Shaping a minibinder for a mycobacterial DUF3562 protein

The target was a DUF3562 domain-containing protein from Mycobacteriaceae. Its binding site combined a hydrophobic patch on a helix, flanking arginines and an adjoining loop.

Target sequence: MASLSEQAAIEQVKNRLSSTYTDIPPERIQSAMRSAQTRFEHSKIRDFVPLLVERRVRADLANS

The starting minibinder, 91 residues long: SKKIAKKVIKKLEKLLKKLKKMKKKSPTKIMSEMVEQASELLDIFKFMVREEDEEAEEYAKKMDKYLKLLFKAKSAEELRNLFSEIFGVYQ

Backbone model:
């Protein structure tokens, strides 16, 4: 379960990605975010989840 | 001022070598994902040091704590279980 601070960090990732990839539809960014978050949903240690999510989404979006 | 992050990079390099050796002995999907995850973490810390990220040392302190736990593992099974719990590698 995502903490409030993790949820805030994830929202900041979404905002940064939206600002960076202005030519990519928001639903595409949201879908990539969801897929990356699902990969880490069972991790008990959450400290690095937003960093890992952002890296994976940037890689995903760069392939589009 | 990036002293801990550089130490963490060296420890992640050691962990990655160990995981690759384990993968050769037991080439499972989980071992492949663990190797990929360790490589991703290594790249993140290298990037933070290169870009002089102001939060690099804070993240490095947290990572160093988890790496110390991983290096205390007494078996490949224990290392695999701890890694999966810490970093969320899918089984």
């Amino acid at each position: 379960m995502a903490s409030l601070s993790e949820q805030a960090a994830i929202e900041q990732v979404k905002n940064r990605l939206s600002s960076t990839y202005t030519d990519i539809p928001p639903e595409r960014i949201q879908s990539a975010m969801r897929s990356a978050q699902t990969r880490f949903e069972h991790s008990k240690i959450r400290d690095f989840v937003p960093l890992l999510v952002e890296r994976r989404v940037r890689a995903d979006l760069a392939n589009s | 001022s990036k002293k801990i992050a550089k130490k963490v990079i060296k420890k992640l390099e050691k962990l990655l070598k160990k995981l690759k050796k384990m993968k050769k002995k037991s080439p499972t999907k989980i071992m492949s994902e663990m190797v990929e995850q360790a490589s991703e973490l290594l790249d993140i810390f290298k990037f933070m040091v290169r870009e002089e990220d102001e939060e690099a040392e804070e993240y490095a302190k947290k990572m160093d704590k988890y790496l110390k736990l991983l290096f205390k593992a007494k078996s490949a099974e224990e290392l695999r279980n701890l890694f999966s719990e810490i970093f969320g590698v899918y089984q």

On the target, Phe48, Leu51 and Leu52 formed the patch, with Arg39, Arg55 and Arg56 nearby, while the loop supplied His42, Ser43, Lys44, Ile45 and Asp47. The binder met this surface mainly with helices 2, 3 and 4. Each design was made from the best one so far, called the reference, and compared with it. All structures and binding effects described here were computed, and experiments would be needed to confirm them.

The first design, Gln37Thr in helix 2, ranked better than the starting binder. Glutamine had rested against target Leu52, whereas the shorter threonine only grazed Leu52 and Arg56. Binder Glu40 now packed against target Arg56, so a smaller side chain may have let its neighbors settle more closely. This design became the reference.

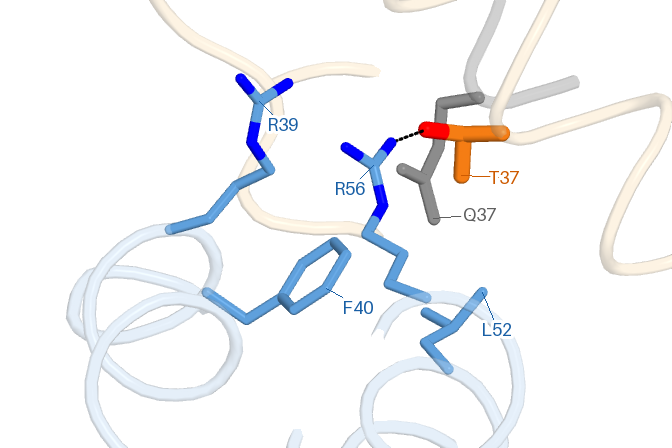
Gln37Thr is shown near target Arg39, Phe40, Leu52 and Arg56, with the old side chain gray, the new one orange and target residues blue. Dashes in these pictures mark polar contacts in a single prediction; the text follows the consensus of the predictions, so the two can differ.

Glu40Gln + Phe87Ile came out far behind in the prediction. In the reference, Glu40 of helix 2 lay against target Arg55 and Arg56 and formed a salt bridge with the latter, while Phe87 of helix 4 touched target Phe48. The mutant could not be placed reliably on the target. Losing either the charge or the aromatic ring could have been responsible, and neither mutation was kept.

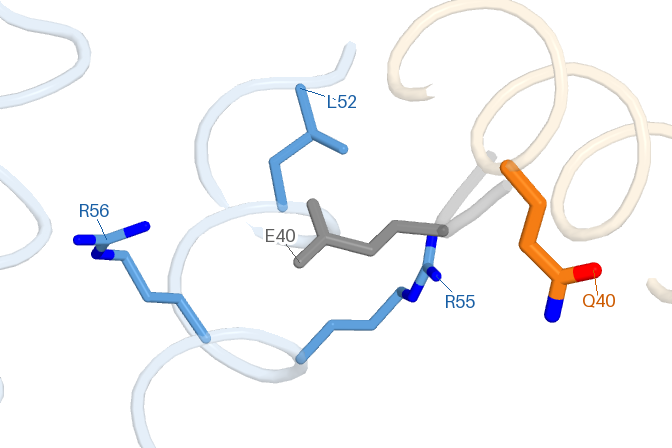
Glu40Gln is shown with target Leu52, Arg55 and Arg56.

Glu40Asp ranked about level with the reference. Aspartate, one methylene group shorter, still reached target Arg55 but gave up the packing and salt bridge with Arg56. That particular bridge thus seemed dispensable, perhaps because a negative charge remained near the arginines. The reference retained glutamate.

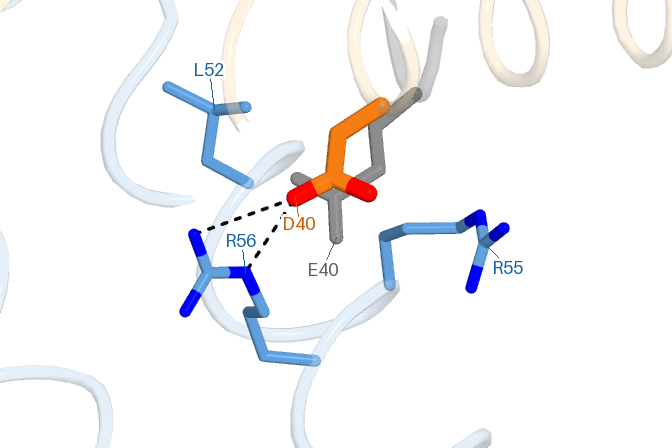
Glu40Asp appears beside target Leu52, Arg55 and Arg56.

In helix 3, Lys62Tyr was predicted to impair binding. Lysine had lain against target Asp47, and no dependable arrangement of the complex emerged with tyrosine. A flexible, positive side chain plausibly suited this acidic neighbor better than a bulky neutral ring. Lysine stayed.

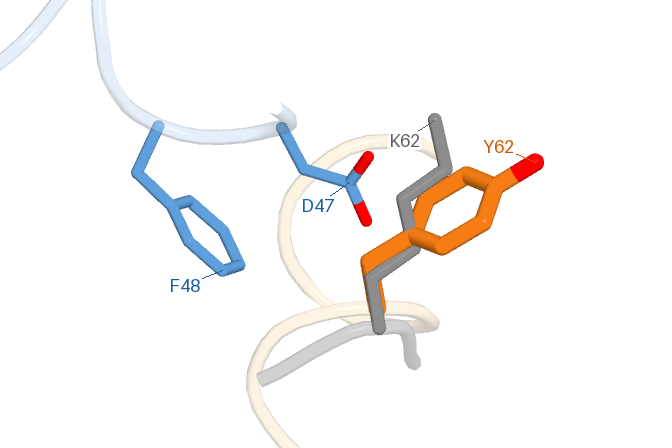
Lys62Tyr is drawn with target Asp47 and Phe48.

Tyr90Pro, in the binder's C-terminal loop, ranked higher. Tyrosine had contacted target His42, while proline leaned on target Arg39 instead. Because its ring restricts the backbone, proline may have steadied the tail against this new partner. The mutation joined Gln37Thr in the reference.

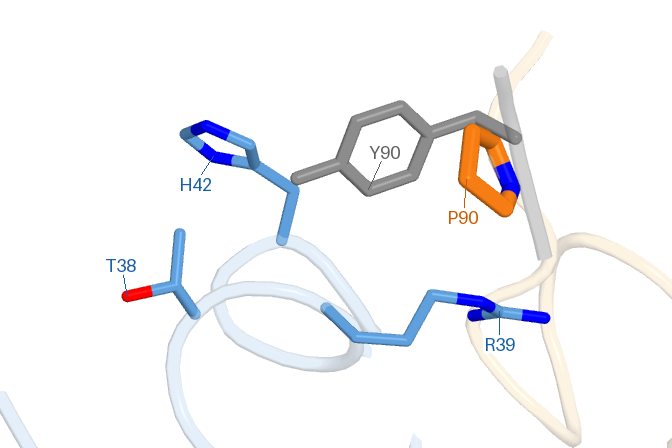
Tyr90Pro is shown near target Thr38, Arg39 and His42.

Glu36Asp left the ranking essentially unchanged. Both acids made only glancing contact with target Arg56 from helix 2, so shortening the side chain apparently had little to disturb. It was not adopted.

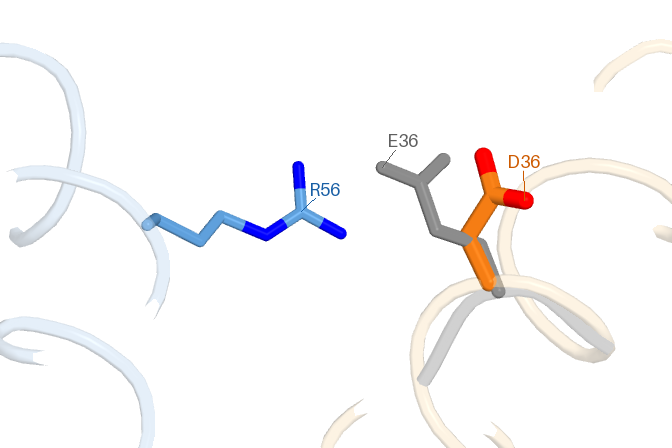
Glu36Asp appears with target Arg56.

The next design, Glu33Thr, was predicted to destabilize the complex and was set aside. From helix 2, glutamate had formed salt bridges with target Arg39 and Arg56. The short, neutral threonine merely brushed Arg39, and binder Glu40 also lost its packing against target Arg56. The missing charge pairs were the likely cost.

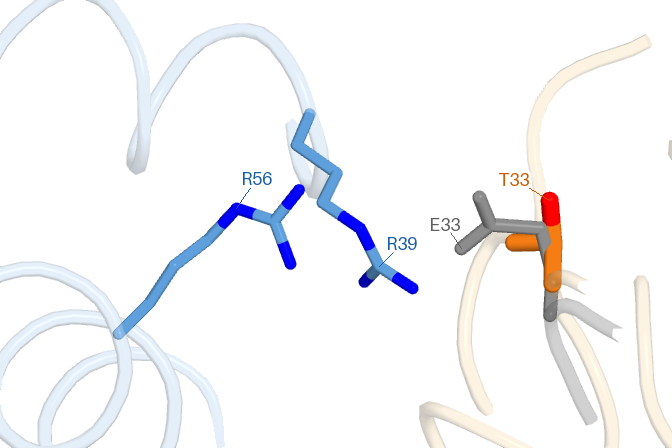
Glu33Thr is drawn with target Arg39 and Arg56.

Glu36Thr + Glu40Gln ranked much lower and was rejected. Threonine lost even the glancing contact with target Arg56. Glutamine gave up the packing on target Arg55 and Arg56 and the salt bridge to the latter, only skimming Phe40, Leu52 and Arg56. Both designs containing Glu40Gln had fallen far behind while Glu40Asp had not, which suggested that charge mattered here, although glutamine was never tested alone.

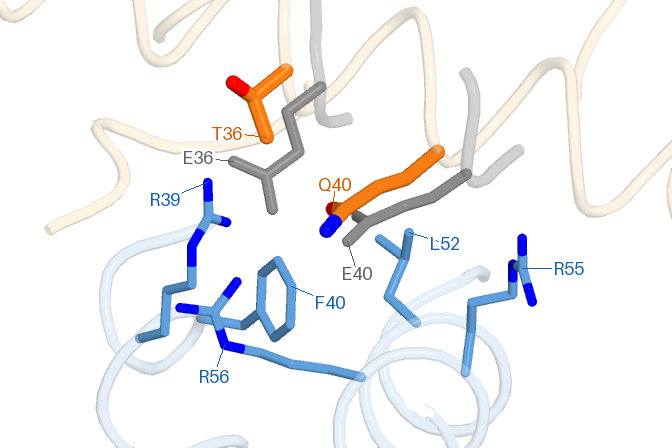
Glu36Thr + Glu40Gln appears with target Arg39, Phe40, Leu52, Arg55 and Arg56.

With Glu85Asp in helix 4, predicted binding stayed about the same. Glutamate had packed against target Lys44, and aspartate added a salt bridge and a hydrogen bond between the two backbones. These extra contacts did not explain the unchanged ranking, a reminder that a busier interface need not rank higher. Glu85 remained.

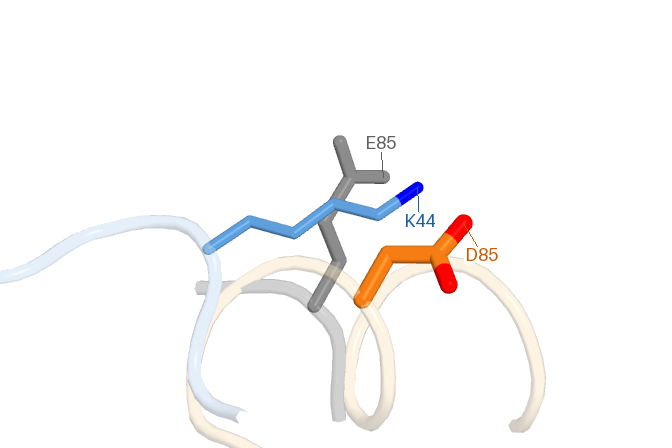
Glu85Asp is shown beside target Lys44.

Asp43Ala + Tyr59His ranked roughly even with the reference. In helix 2, alanine replaced a salt bridge to target Arg55 with simple packing. In helix 3, histidine kept tyrosine's contact with target Leu51 but not with Phe48, which also lost touch with binder Phe87. Either these losses mattered little or the mutations offset each other. Neither was carried forward.

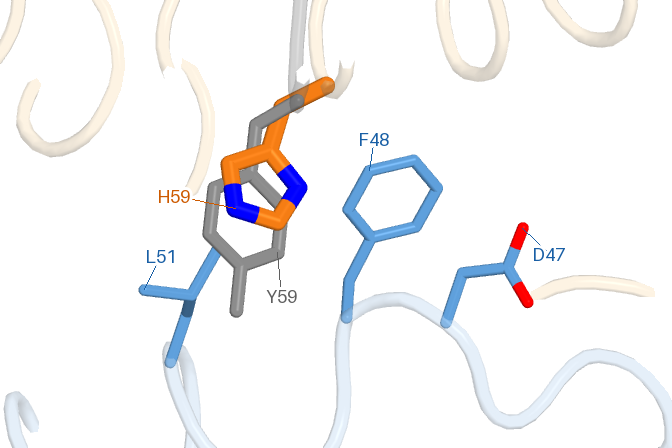
Tyr59His appears with target Asp47, Phe48 and Leu51.

Leu41Ile in helix 2 ranked lower. Leucine had sat against target Leu52, which isoleucine scarcely reached. Other contacts shifted as well: target Phe48 gained binder Phe45 but lost binder Tyr66 and Phe87, and binder Glu40 slipped off target Arg55. New contacts from binder Tyr59 to target Asp47 and binder Glu85 to target Lys44 did not compensate. Isoleucine branches closer to the backbone, a shape that probably fitted the patch less well, and leucine was retained.

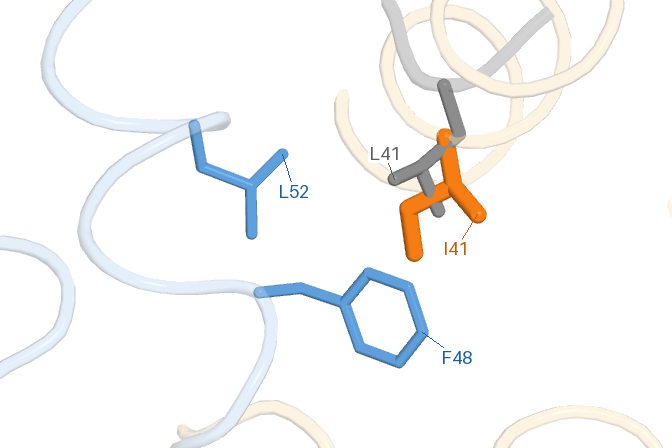
Leu41Ile is drawn with target Phe48 and Leu52.

Glu33Asp came out behind in the prediction. Aspartate held the salt bridge to target Arg39 and made a backbone hydrogen bond with it, but the bridge to Arg56 disappeared, as did the packing of binder Glu40 on that arginine. Since the charge was preserved, the result suggested that glutamate's reach mattered too. The reference stood.

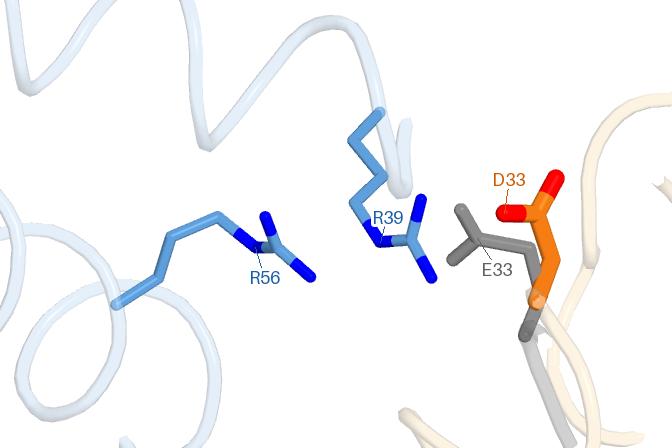
Glu33Asp is shown with target Arg39 and Arg56.

Thr37Trp ranked far worse. In the current reference, threonine made a hydrogen bond to target Arg39; with tryptophan, the binder's position on the target became uncertain. The large indole probably crowded a spot where threonine had already outranked the longer glutamine. Threonine was kept.

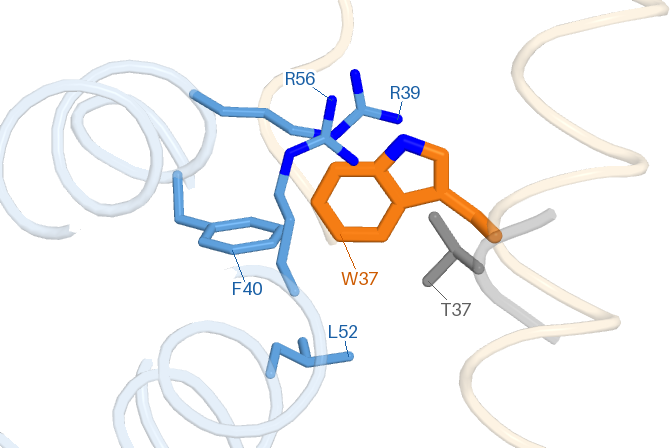
Thr37Trp appears among target Arg39, Phe40, Leu52 and Arg56.

Glu33Tyr was predicted to impair binding severely and was dropped. The ring lay on target Arg39 but replaced neither of glutamate's salt bridges. Although binder Glu36 picked up a bridge to that arginine, binder Thr37 lost its hydrogen bond to it, and binder Glu40 and Phe87 lost their packing on target Arg56 and Phe48, respectively. Together, the substitutions at position 33 pointed to a need for both length and negative charge.

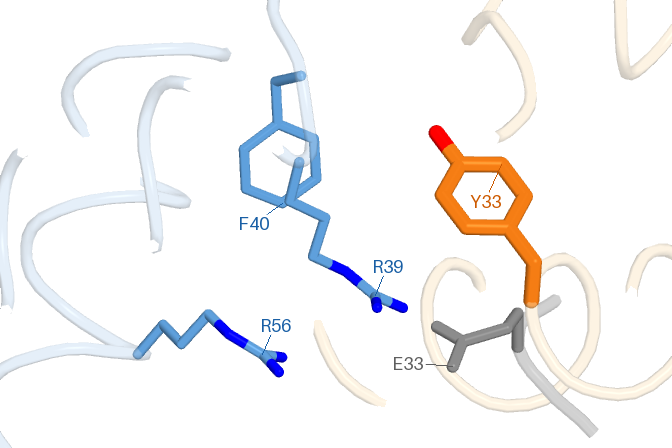
Glu33Tyr is drawn with target Arg39, Phe40 and Arg56.

In helix 4, Ile86Leu was predicted to stabilize the complex. Leucine preserved the packing against target Ile45, while the residue gained a backbone hydrogen bond with target Ser43 and backbone-to-backbone bonds with Lys44 and Ile45. Binder Glu85 formed a salt bridge with target Lys44, and target Phe48 exchanged its contact with binder Phe87 for binder Leu41 and Phe45. Moving the side-chain branch outward may have let the main chain approach the target loop. This design became the reference.

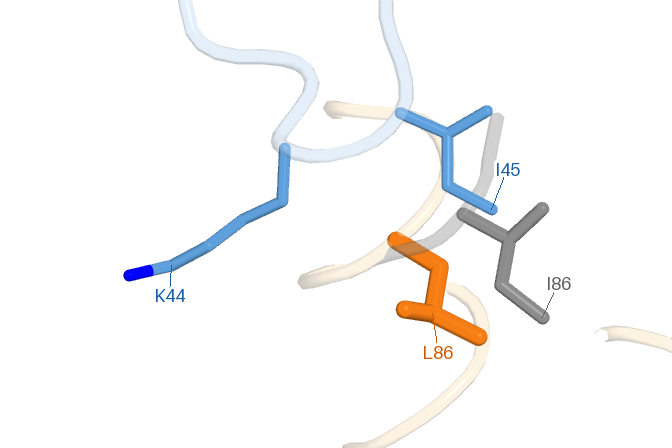
Ile86Leu is shown beside target Lys44 and Ile45.

Glu36Asn + Leu41Tyr ranked worse. Binder Glu36 had by now acquired packing and a salt bridge with target Arg56, whereas asparagine made no lasting contact. Tyrosine touched target Phe48 and Leu52, as leucine had, and binder Glu33 gained packing on target Arg39. The lost charge offered one explanation and the larger ring another, but the pair could not separate them. Both were discarded.

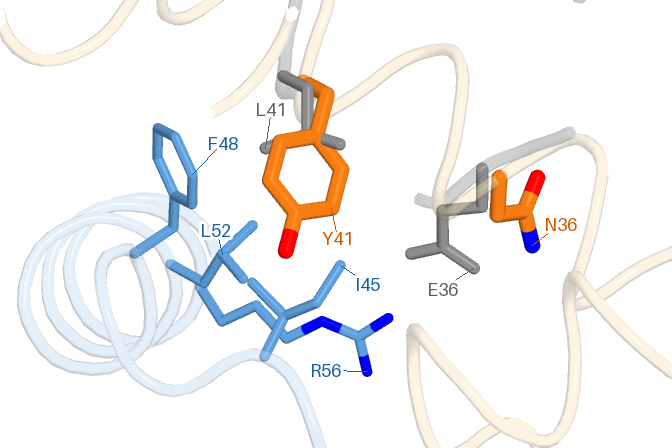
Glu36Asn + Leu41Tyr appears with target Ile45, Phe48, Leu52 and Arg56.

Ile30Lys + Phe47Glu, both in helix 2, came out ahead in the prediction and were kept. Neither original residue had engaged the target consistently, nor did the new lysine, but Glu47 formed a salt bridge with target Arg55. That charge pair was the most direct explanation, although an indirect contribution from binder Lys30 could not be excluded.

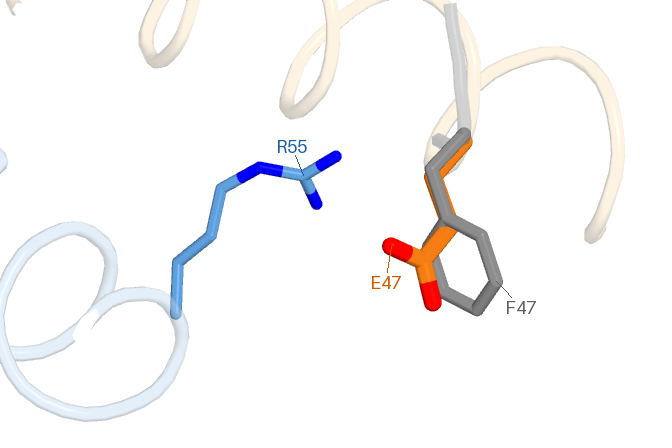
Phe47Glu is drawn with target Arg55.

This last design was the best overall, carrying Ile30Lys + Gln37Thr + Phe47Glu + Ile86Leu + Tyr90Pro. It ranked far better than the starting binder, and its interface was predicted with confidence.

Final sequence: SKKIAKKVIKKLEKLLKKLKKMKKKSPTKKMSEMVETASELLDIFKEMVREEDEEAEEYAKKMDKYLKLLFKAKSAEELRNLFSELFGVPQ

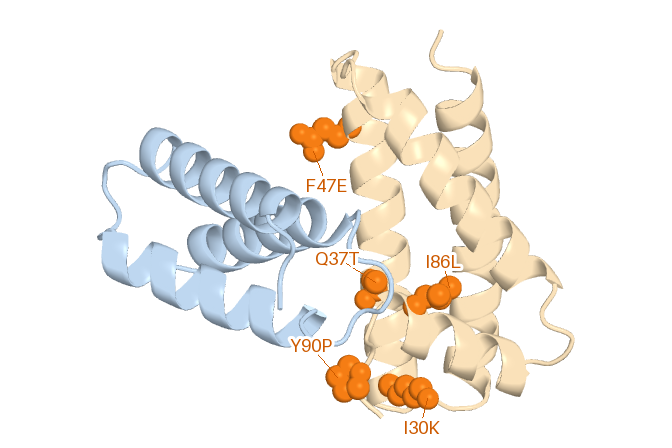
The whole final complex is shown with the target pale blue, the binder pale orange and the side chains that differ from the start as orange spheres.

Against this target, the predictions favored an acidic face on binder helix 2, where Glu33, Glu36, Glu40, Asp43 and Glu47 met target Arg39, Arg55 and Arg56. Position 33 did best with glutamate, which reached two arginines, whereas positions 36 and 40 tolerated aspartate when it was tried. A small, hydrogen-bonding threonine suited position 37. Binder Leu41, Ile44, Phe45, Tyr59, Met63 and Tyr66 covered the hydrophobic patch, with leucine preferred at 41, and binder Lys62 lay beside target Asp47. Near the binder's C terminus, the predictions favored an acid at 85 facing target Lys44, leucine at 86 with backbone bonds to the target loop, and proline at 90 against target Arg39.

The predictions disfavored aromatic replacements at binder positions 33, 37 and 62, a shorter side chain at 33 and isoleucine at 41. Designs that neutralized position 36 or 40 also fell behind, though always alongside a second mutation, so keeping those acids appeared the safer choice.